Interviewer: The target is a minor tail protein from an unclassified Caudoviricetes virus, or possibly one domain of it: MTITETPTYTVRAMADGMILSDLTGGDWESAKSAYAALERYYLNLPDASLATGVTLQLFTESTGYVEYEVTFA

The starting nanobody, numbered sequentially along its chain, is: QVQLQESGGGLVQTGGSLRLSCKASGRIFSILLSAWSRQAPGKQREFVASIDWESGSTYYSGSVKGRFTVSRDNAKETVYLQMNDLKPEDSAVYYCAAFIVNDDDDYFSVYMYWGRGTQVTVSS

The two are predicted to dock like this:
């Protein structure tokens, strides 16, 4: 079985069922970089309650498989 | 309100160069990451390049690696795309995008902003 397309990835932040930010169509390395930038921002907010309920995901677009996920408490 | 505005597009011959700019304006607390995407007629929008504003790390699609360079000027809140050795297949509308925290956002949330695009046409 031959895979005919290179996978692409989405990095997404959500809260309360709403998409807050979304970068689509990246390769693995660019998606990891975007995920890290968003994660670093939310982890380092001066008041941790400002991030409460935000879910950050990196997922494979073709399958919907979530490669990385964090929800901030 | 935050806005992104691309400039620098135009017509260039195969093998030529262009430099695109994307200026962010409005009430901006911080820019976390900027990206360039492009869309040719009849094709899906595709990722071109990105830059992490904190670290300066850059990422490129395989189709442009070695020919395009993304950079930023923090003081001007501007990101650039230097495009060298241009080919007809690079012809597209180029969009800049960014993850931005608004200066007056009550949630301190990061939002994705897109510019309106700039046309790049590479002739044979």
């Amino acid at each position: 079985m031959t895979i005919t397309e290179t996978p692409t990835y989405t990095v997404r932040a959500m809260a309360d069922g709403m998409i807050l930010s979304d970068l689509t169509g990246g390769d693995w390395e660019s998606a990891k970089s975007a995920y890290a930038a968003l994660e670093r921002y939310y982890l380092n907010l001066p008041d941790a309650s400002l991030a409460t309920g935000v879910t950050l995901q990196l997922f494979t677009e073709s399958t919907g498989y979530v490669e990385y996920e964090v929800t901030f408490a | 309100q935050v806005q992104l505005q691309e400039s620098g597009g135009g017509l260039v011959q195969t093998g030529g160069s262009l430099r695109l700019s994307c200026k962010a304006s409005g009430r901006i607390f911080s820019i976390l990451l900027s990206a360039w995407s492009r869309q040719a007629p009849g094709k899906q929008r595709e990722f071109v390049a990105s830059i992490d504003w904190e670290s300066g790390s850059t990422y490129y699609s395989g189709s442009v690696k070695g020919r395009f360079t993304v950079s930023r000027d923090n003081a001007k809140e501007t990101v650039y795309l230097q495009m060298n050795d241009l080919k007809p297949e690079d012809s597209a509308v180029y969009y800049c995008a960014a993850f931005i925290v608004n200066d007056d956002d009550d949630y301190f949330s990061v939002y994705m902003y897109w510019g309106r695009g700039t046309q790049v046409t590479v002739s044979s």

Designer: All the structures and binding effects we discuss are computed predictions rather than measurements.

Interviewer: What does S109→R do in the nanobody's CDR3?

Designer: Predicted binding is much stronger. Serine only grazes the target's L20 and Y42, whereas arginine lies against L20 and forms a salt bridge with the target's D16. Its long stem and charged tip probably suit this pairing of a hydrophobic residue with an acidic one. This becomes the working design.

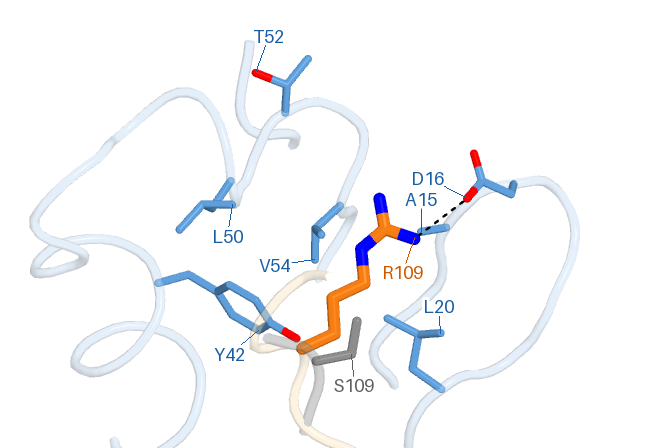
S109→R near target D16, L20 and Y42, with the old side chain gray, the new one orange and target residues blue. The close-ups each come from a single predicted structure, whose polar contacts are dashed; the text goes by what most predictions agree on, which may be fewer bonds.

Interviewer: Suppose we add L32→Q + S50→A + V101→K + V110→P.

Designer: That is expected to hurt badly, and no reliable pose emerges. In the working design, binder L32, V101 and V110 all touch the target's Y41. Polar replacements at 32 and 101 may suit that aromatic surface poorly, but the four effects can't be separated.

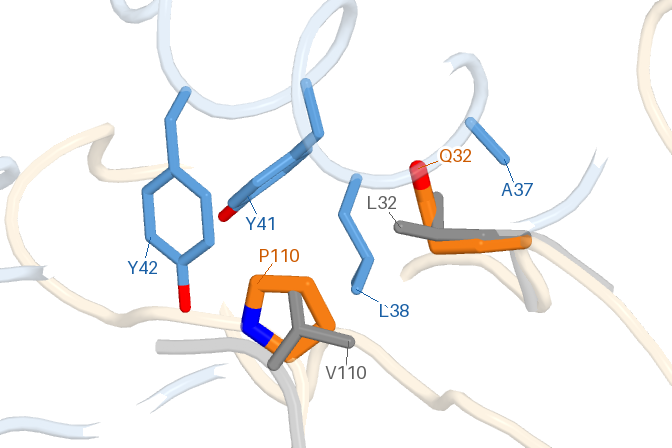
V110→P and L32→Q laid onto the earlier pose, near target L38, Y41 and Y42.

Interviewer: And L32→I alone, in CDR1?

Designer: It is predicted to be harmless, with no clear gain. Isoleucine keeps the contact with target Y41 and adds A37, while binder F99 loses target A34. A similarly sized hydrophobic residue seems to do the same job, and leucine stays.

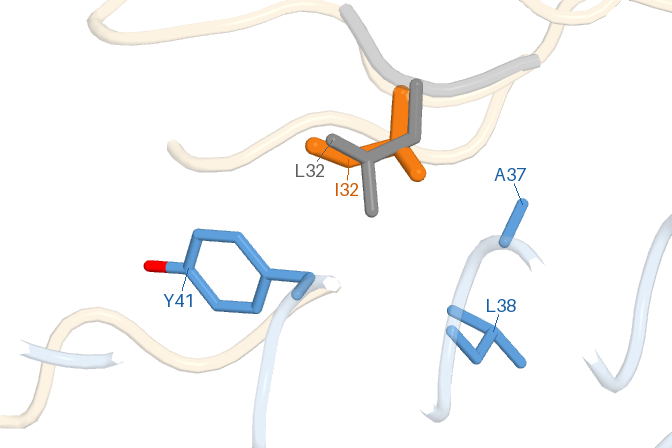
L32→I beside target A37, L38 and Y41.

Interviewer: What about F108→P?

Designer: This candidate is predicted to bind far more weakly. The backbone hydrogen bond to target Y41 gives way to one with Y42, and proline rests against L20 and Y42. The pose shifts, and binder A35 leaves target L23. Proline restricts the backbone, which may seat this version of the loop less well.

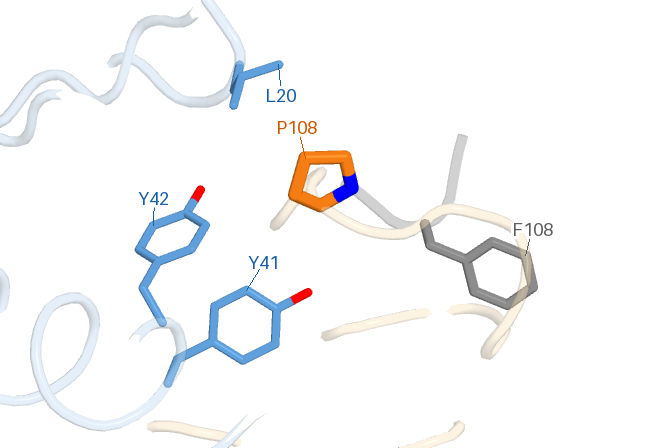
F108→P near target L20, Y41 and Y42, with the old binder laid onto the new pose.

Interviewer: How does L33→I + D52→E + Y59→W + F99→P fare?

Designer: It is expected to reduce affinity sharply. Binder E52 preserves the salt bridge to target R40, and W59 hydrogen-bonds to target S33 but loses E29 and S30. Meanwhile, phenylalanine 99 covers target S21, L23, A34 and L38, whereas proline merely brushes S21. Uncovering that largely hydrophobic patch is a plausible cost.

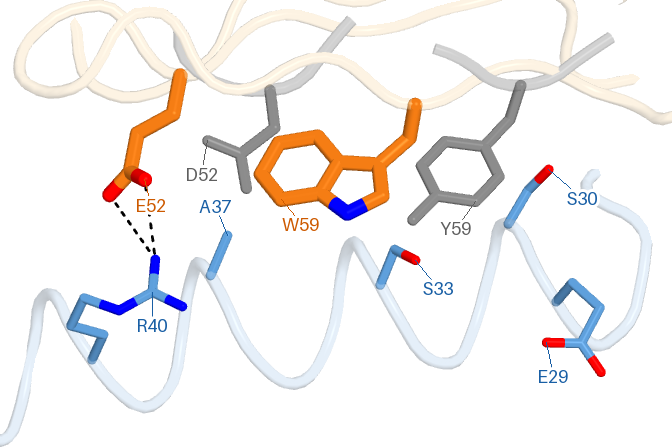
Y59→W and D52→E near target E29, S30, S33 and R40.

Interviewer: Take F99→Y + Y107→F + F108→I + Y111→Q.

Designer: Predicted binding is weaker. The pose moves, bringing binder F107 against target L45 and L50, and binder I108 against L20, Y42 and L50. However, tyrosine 99 keeps only target L23 and A34, and glutamine 111 gives up L20. Those losses may outweigh the new packing.

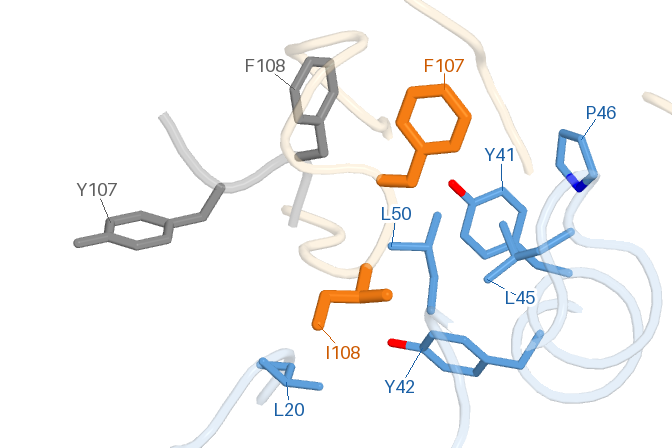
F108→I and Y107→F near target L20, Y42, L45 and L50, with the old binder laid onto the new pose.

Interviewer: What happens with F99→Y + V101→T + R109→M + Y111→R?

Designer: The set is predicted to be very harmful, leaving no dependable pose to inspect. Methionine can't reproduce the salt bridge from binder R109 to target D16, and the other changes add polarity where the binder meets target L20, L23 and Y41. Either could contribute.

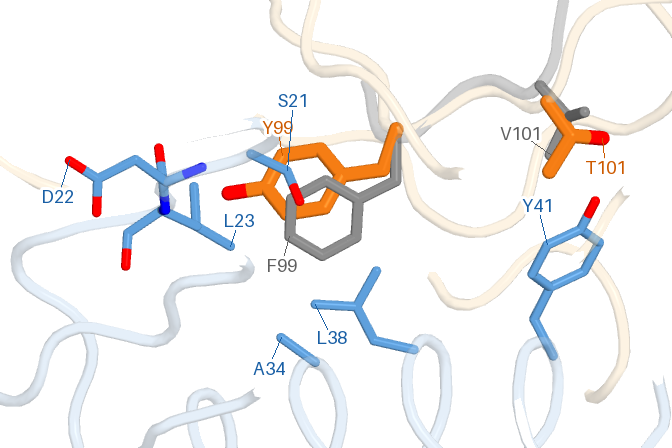
F99→Y and V101→T laid onto the earlier pose, near target L23, A34, L38 and Y41.

Interviewer: And S50→A + F99→I + R109→K + Y111→E?

Designer: Together they are expected to hurt a great deal. In a shifted pose, binder K109 and E111 make no lasting target contact, and I99 misses target S21 and L38. Lysine keeps the positive charge without keeping the bridge to target D16, so charge alone doesn't guarantee that interaction.

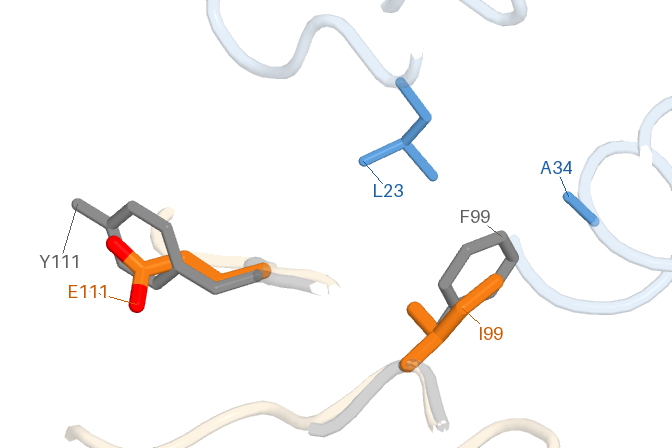
F99→I and Y111→E with target L23 and A34, the old binder laid onto the new pose.

Interviewer: What does L32→W do by itself?

Designer: Predicted binding is far weaker, with no trustworthy pose. Leucine sits against target Y41, and isoleucine is tolerated in its place, so I infer that tryptophan is too bulky for this spot.

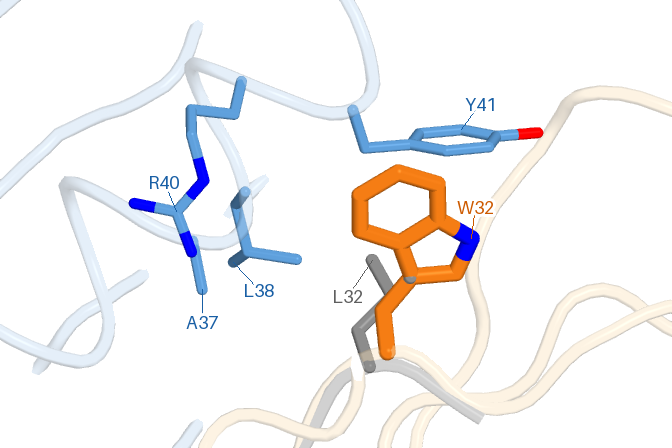
L32→W near target A37, L38, R40 and Y41.

Interviewer: Consider L32→V + S50→I + F99→K + V101→P.

Designer: This is expected to reduce affinity greatly, and the binding arrangement is uncertain. Lysine would put a charge where binder F99 covers target L23, A34 and L38. That is one suspect, though both changed contacts with target Y41, at binder positions 32 and 101, could also matter.

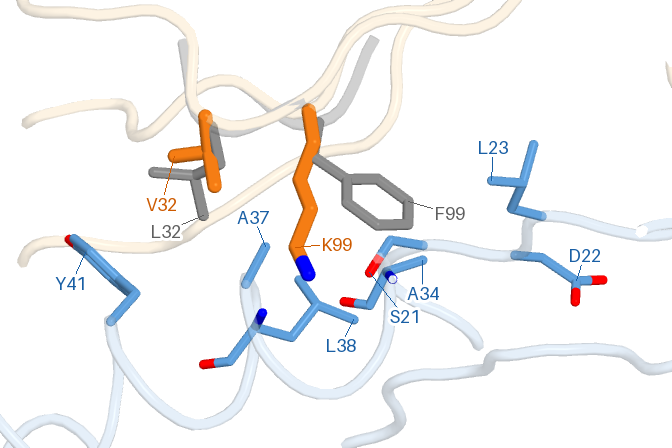
F99→K and L32→V laid onto the earlier pose, near target L23, A34, L38 and Y41.

Interviewer: How about Y59→K + F108→L + R109→T + V110→P?

Designer: The candidate is predicted to bind much more weakly. Binder K59 gains a salt bridge to target E29, but T109 loses the one to D16. Proline 110 retains the packing against target L38, Y41 and Y42 without valine's backbone hydrogen bond, and binder M112 loses its backbone bond to target L20. CDR3 is probably less well anchored.

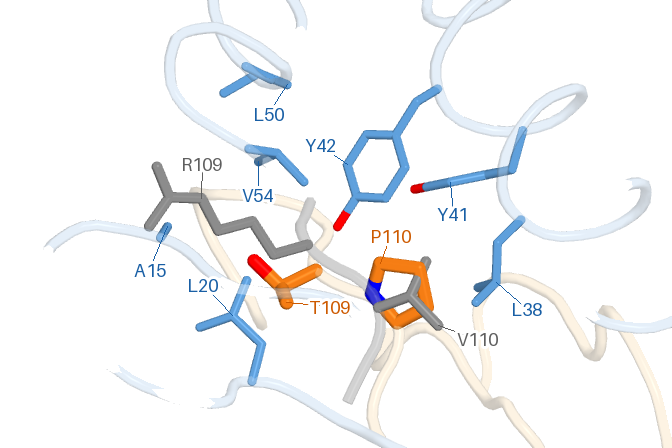
V110→P and R109→T near target L20, L38, Y41 and Y42.

Interviewer: What comes of F99→L + V101→A + Y107→R + F108→P?

Designer: The combination is expected to enhance affinity, and it becomes the working design. Tyrosine 107 hardly reaches target L50. In the shifted pose, arginine there lies against target A15 and L20, takes over the D16 salt bridge from binder R109, and hydrogen-bonds to the target backbone at L50 and T52. Binder L99 still covers target L23, A34 and L38, while binder A101 and P108 meet target Y41.

Arginine 107 is an attractive explanation, but it isn't isolated. Notice that F108→P is predicted to be very harmful alone, so its effect apparently depends on its neighbors.

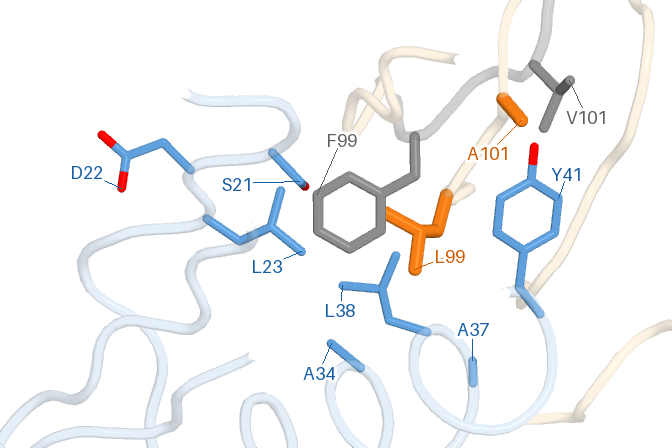
F99→L and V101→A near target L23, A34, L38 and Y41.

Interviewer: From there, what about F29→S + L99→Y + D106→P + R107→L?

Designer: That is expected to hurt. Leucine 107 touches target M18 and L20 but can supply neither arginine's salt bridge nor its side-chain hydrogen bonds. Tyrosine 99 also loses target L38. Binder positions 29 and 106 have little or no target contact either way, so the losses at 99 and 107 are likelier causes.

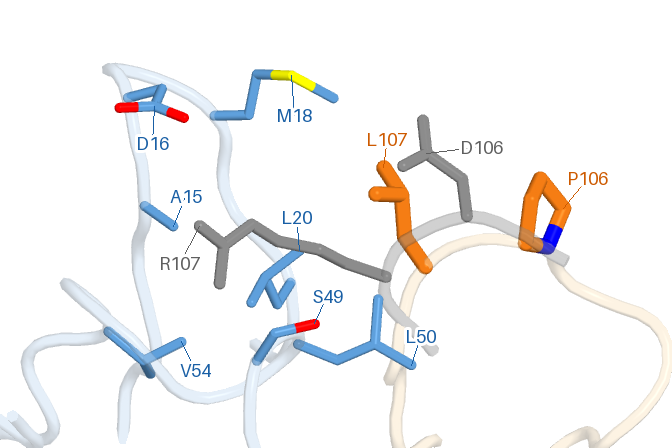
R107→L and D106→P near target D16, M18, L20 and L50.

Interviewer: And D52→Y + L99→E + R107→S + R109→D?

Designer: Predicted binding is much weaker, and no convincing pose forms. These changes remove the binder's partners for both target R40 and D16. They also put acidic groups where the binder covers target L20, L23 and L38, which is probably a poor match.

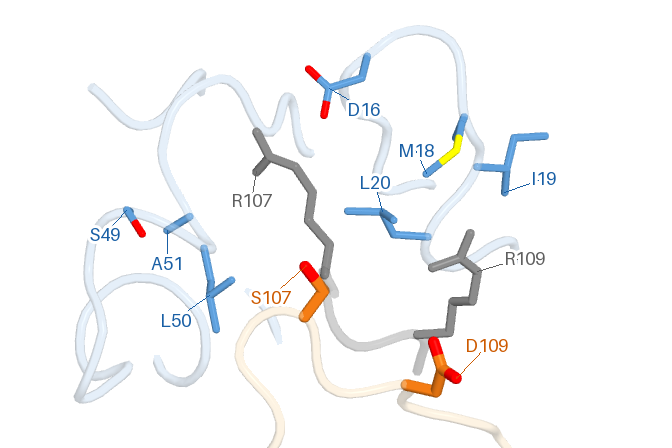
R107→S and R109→D laid onto the earlier pose, near target D16, L20 and L50.

Interviewer: How does Y59→F + L99→M + R107→L + R109→G compare?

Designer: It is predicted to be very harmful. The pose shifts, with binder L107 out of steady contact, G109 off target L20 and M99 off target L23. Binder F59 broadens its contact with the target helix, and binder E54 gains a salt bridge to target R40, but apparently neither makes up for the loosened CDR3.

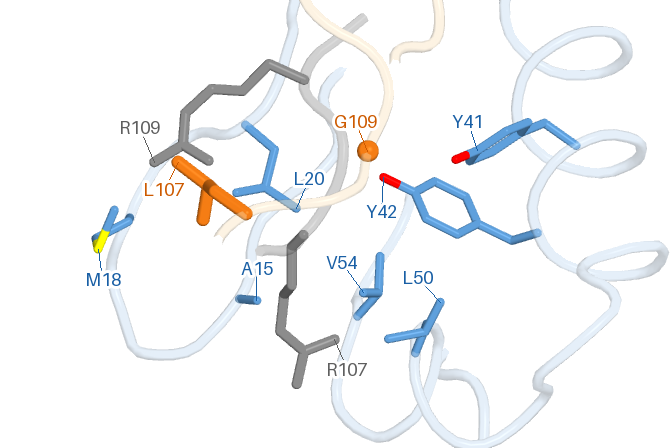
R107→L and R109→G near target L20, Y41, Y42 and L50.

Interviewer: Suppose we make L33→F + Y59→R + A101→S + D105→G.

Designer: That is expected to reduce affinity severely. Binder L33 sits against target S33 and A37, where phenylalanine might be crowded. Arginine 59 could in principle pair with target E29, but without a credible pose, contacts can't explain the result.

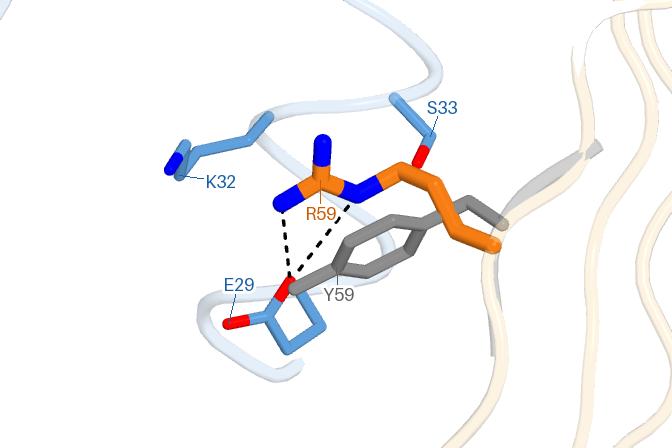
Y59→R near target E29, K32 and S33.

Interviewer: What about M112→E alone?

Designer: Predicted binding is essentially unchanged. Methionine rests on target L23, which glutamate only skims, while binder P108 gains a backbone hydrogen bond to target Y42. The methionine contact seems dispensable, but with no clear gain, the working design keeps it.

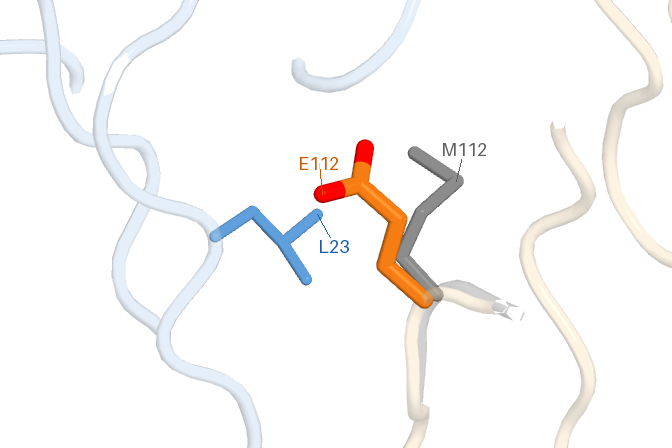
M112→E beside target L23.

Interviewer: And D52→Y + L99→I + P108→I + V110→I?

Designer: This is predicted to bind more weakly. Isoleucine 110 keeps its backbone bonds and adds contact with target Y41 and Y42. However, tyrosine 52 trades the salt bridge to target R40 for contacts around S33 and A37, isoleucine 99 loses L38, and isoleucine 108 loses L50. The added contacts seem not to repay those losses.

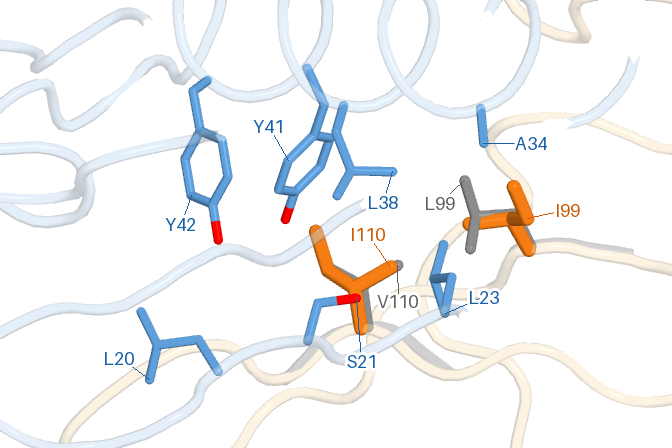
V110→I and L99→I near target L23, L38, Y41 and Y42.

Interviewer: Which design comes out best overall?

Designer: The one carrying F99→L + V101→A + Y107→R + F108→P + S109→R. It is predicted to bind far more tightly than the start, with a confidently modelled interface: QVQLQESGGGLVQTGGSLRLSCKASGRIFSILLSAWSRQAPGKQREFVASIDWESGSTYYSGSVKGRFTVSRDNAKETVYLQMNDLKPEDSAVYYCAALIANDDDDRPRVYMYWGRGTQVTVSS

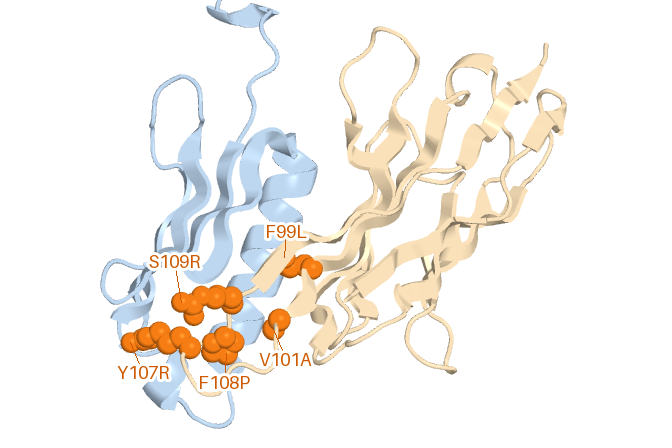
The whole final complex, with the target pale blue, the binder pale orange and side chains that differ from the start as orange spheres.

Interviewer: So what does this target want from a binder?

Designer: The predictions favor a CDR3 arginine that lies across target L20 and reaches D16. Binder position 109 supplies it first, in the only improvement traced to a single change. In the best design, 107 supplies it and 109 still covers L20.

They also favor leucine or phenylalanine at binder 99 against target L23, A34 and L38, and leucine or isoleucine at 32 against Y41. The best design keeps aspartate 52 paired with target R40, and valine 110 bonded through its backbone to target L20 and S21. Binder 112 appears more forgiving.

Avoid tryptophan at 32, and proline at 108 without its accompanying changes. Charge at 99 and removal of the arginines also look unfavorable, although that evidence comes only from combined changes.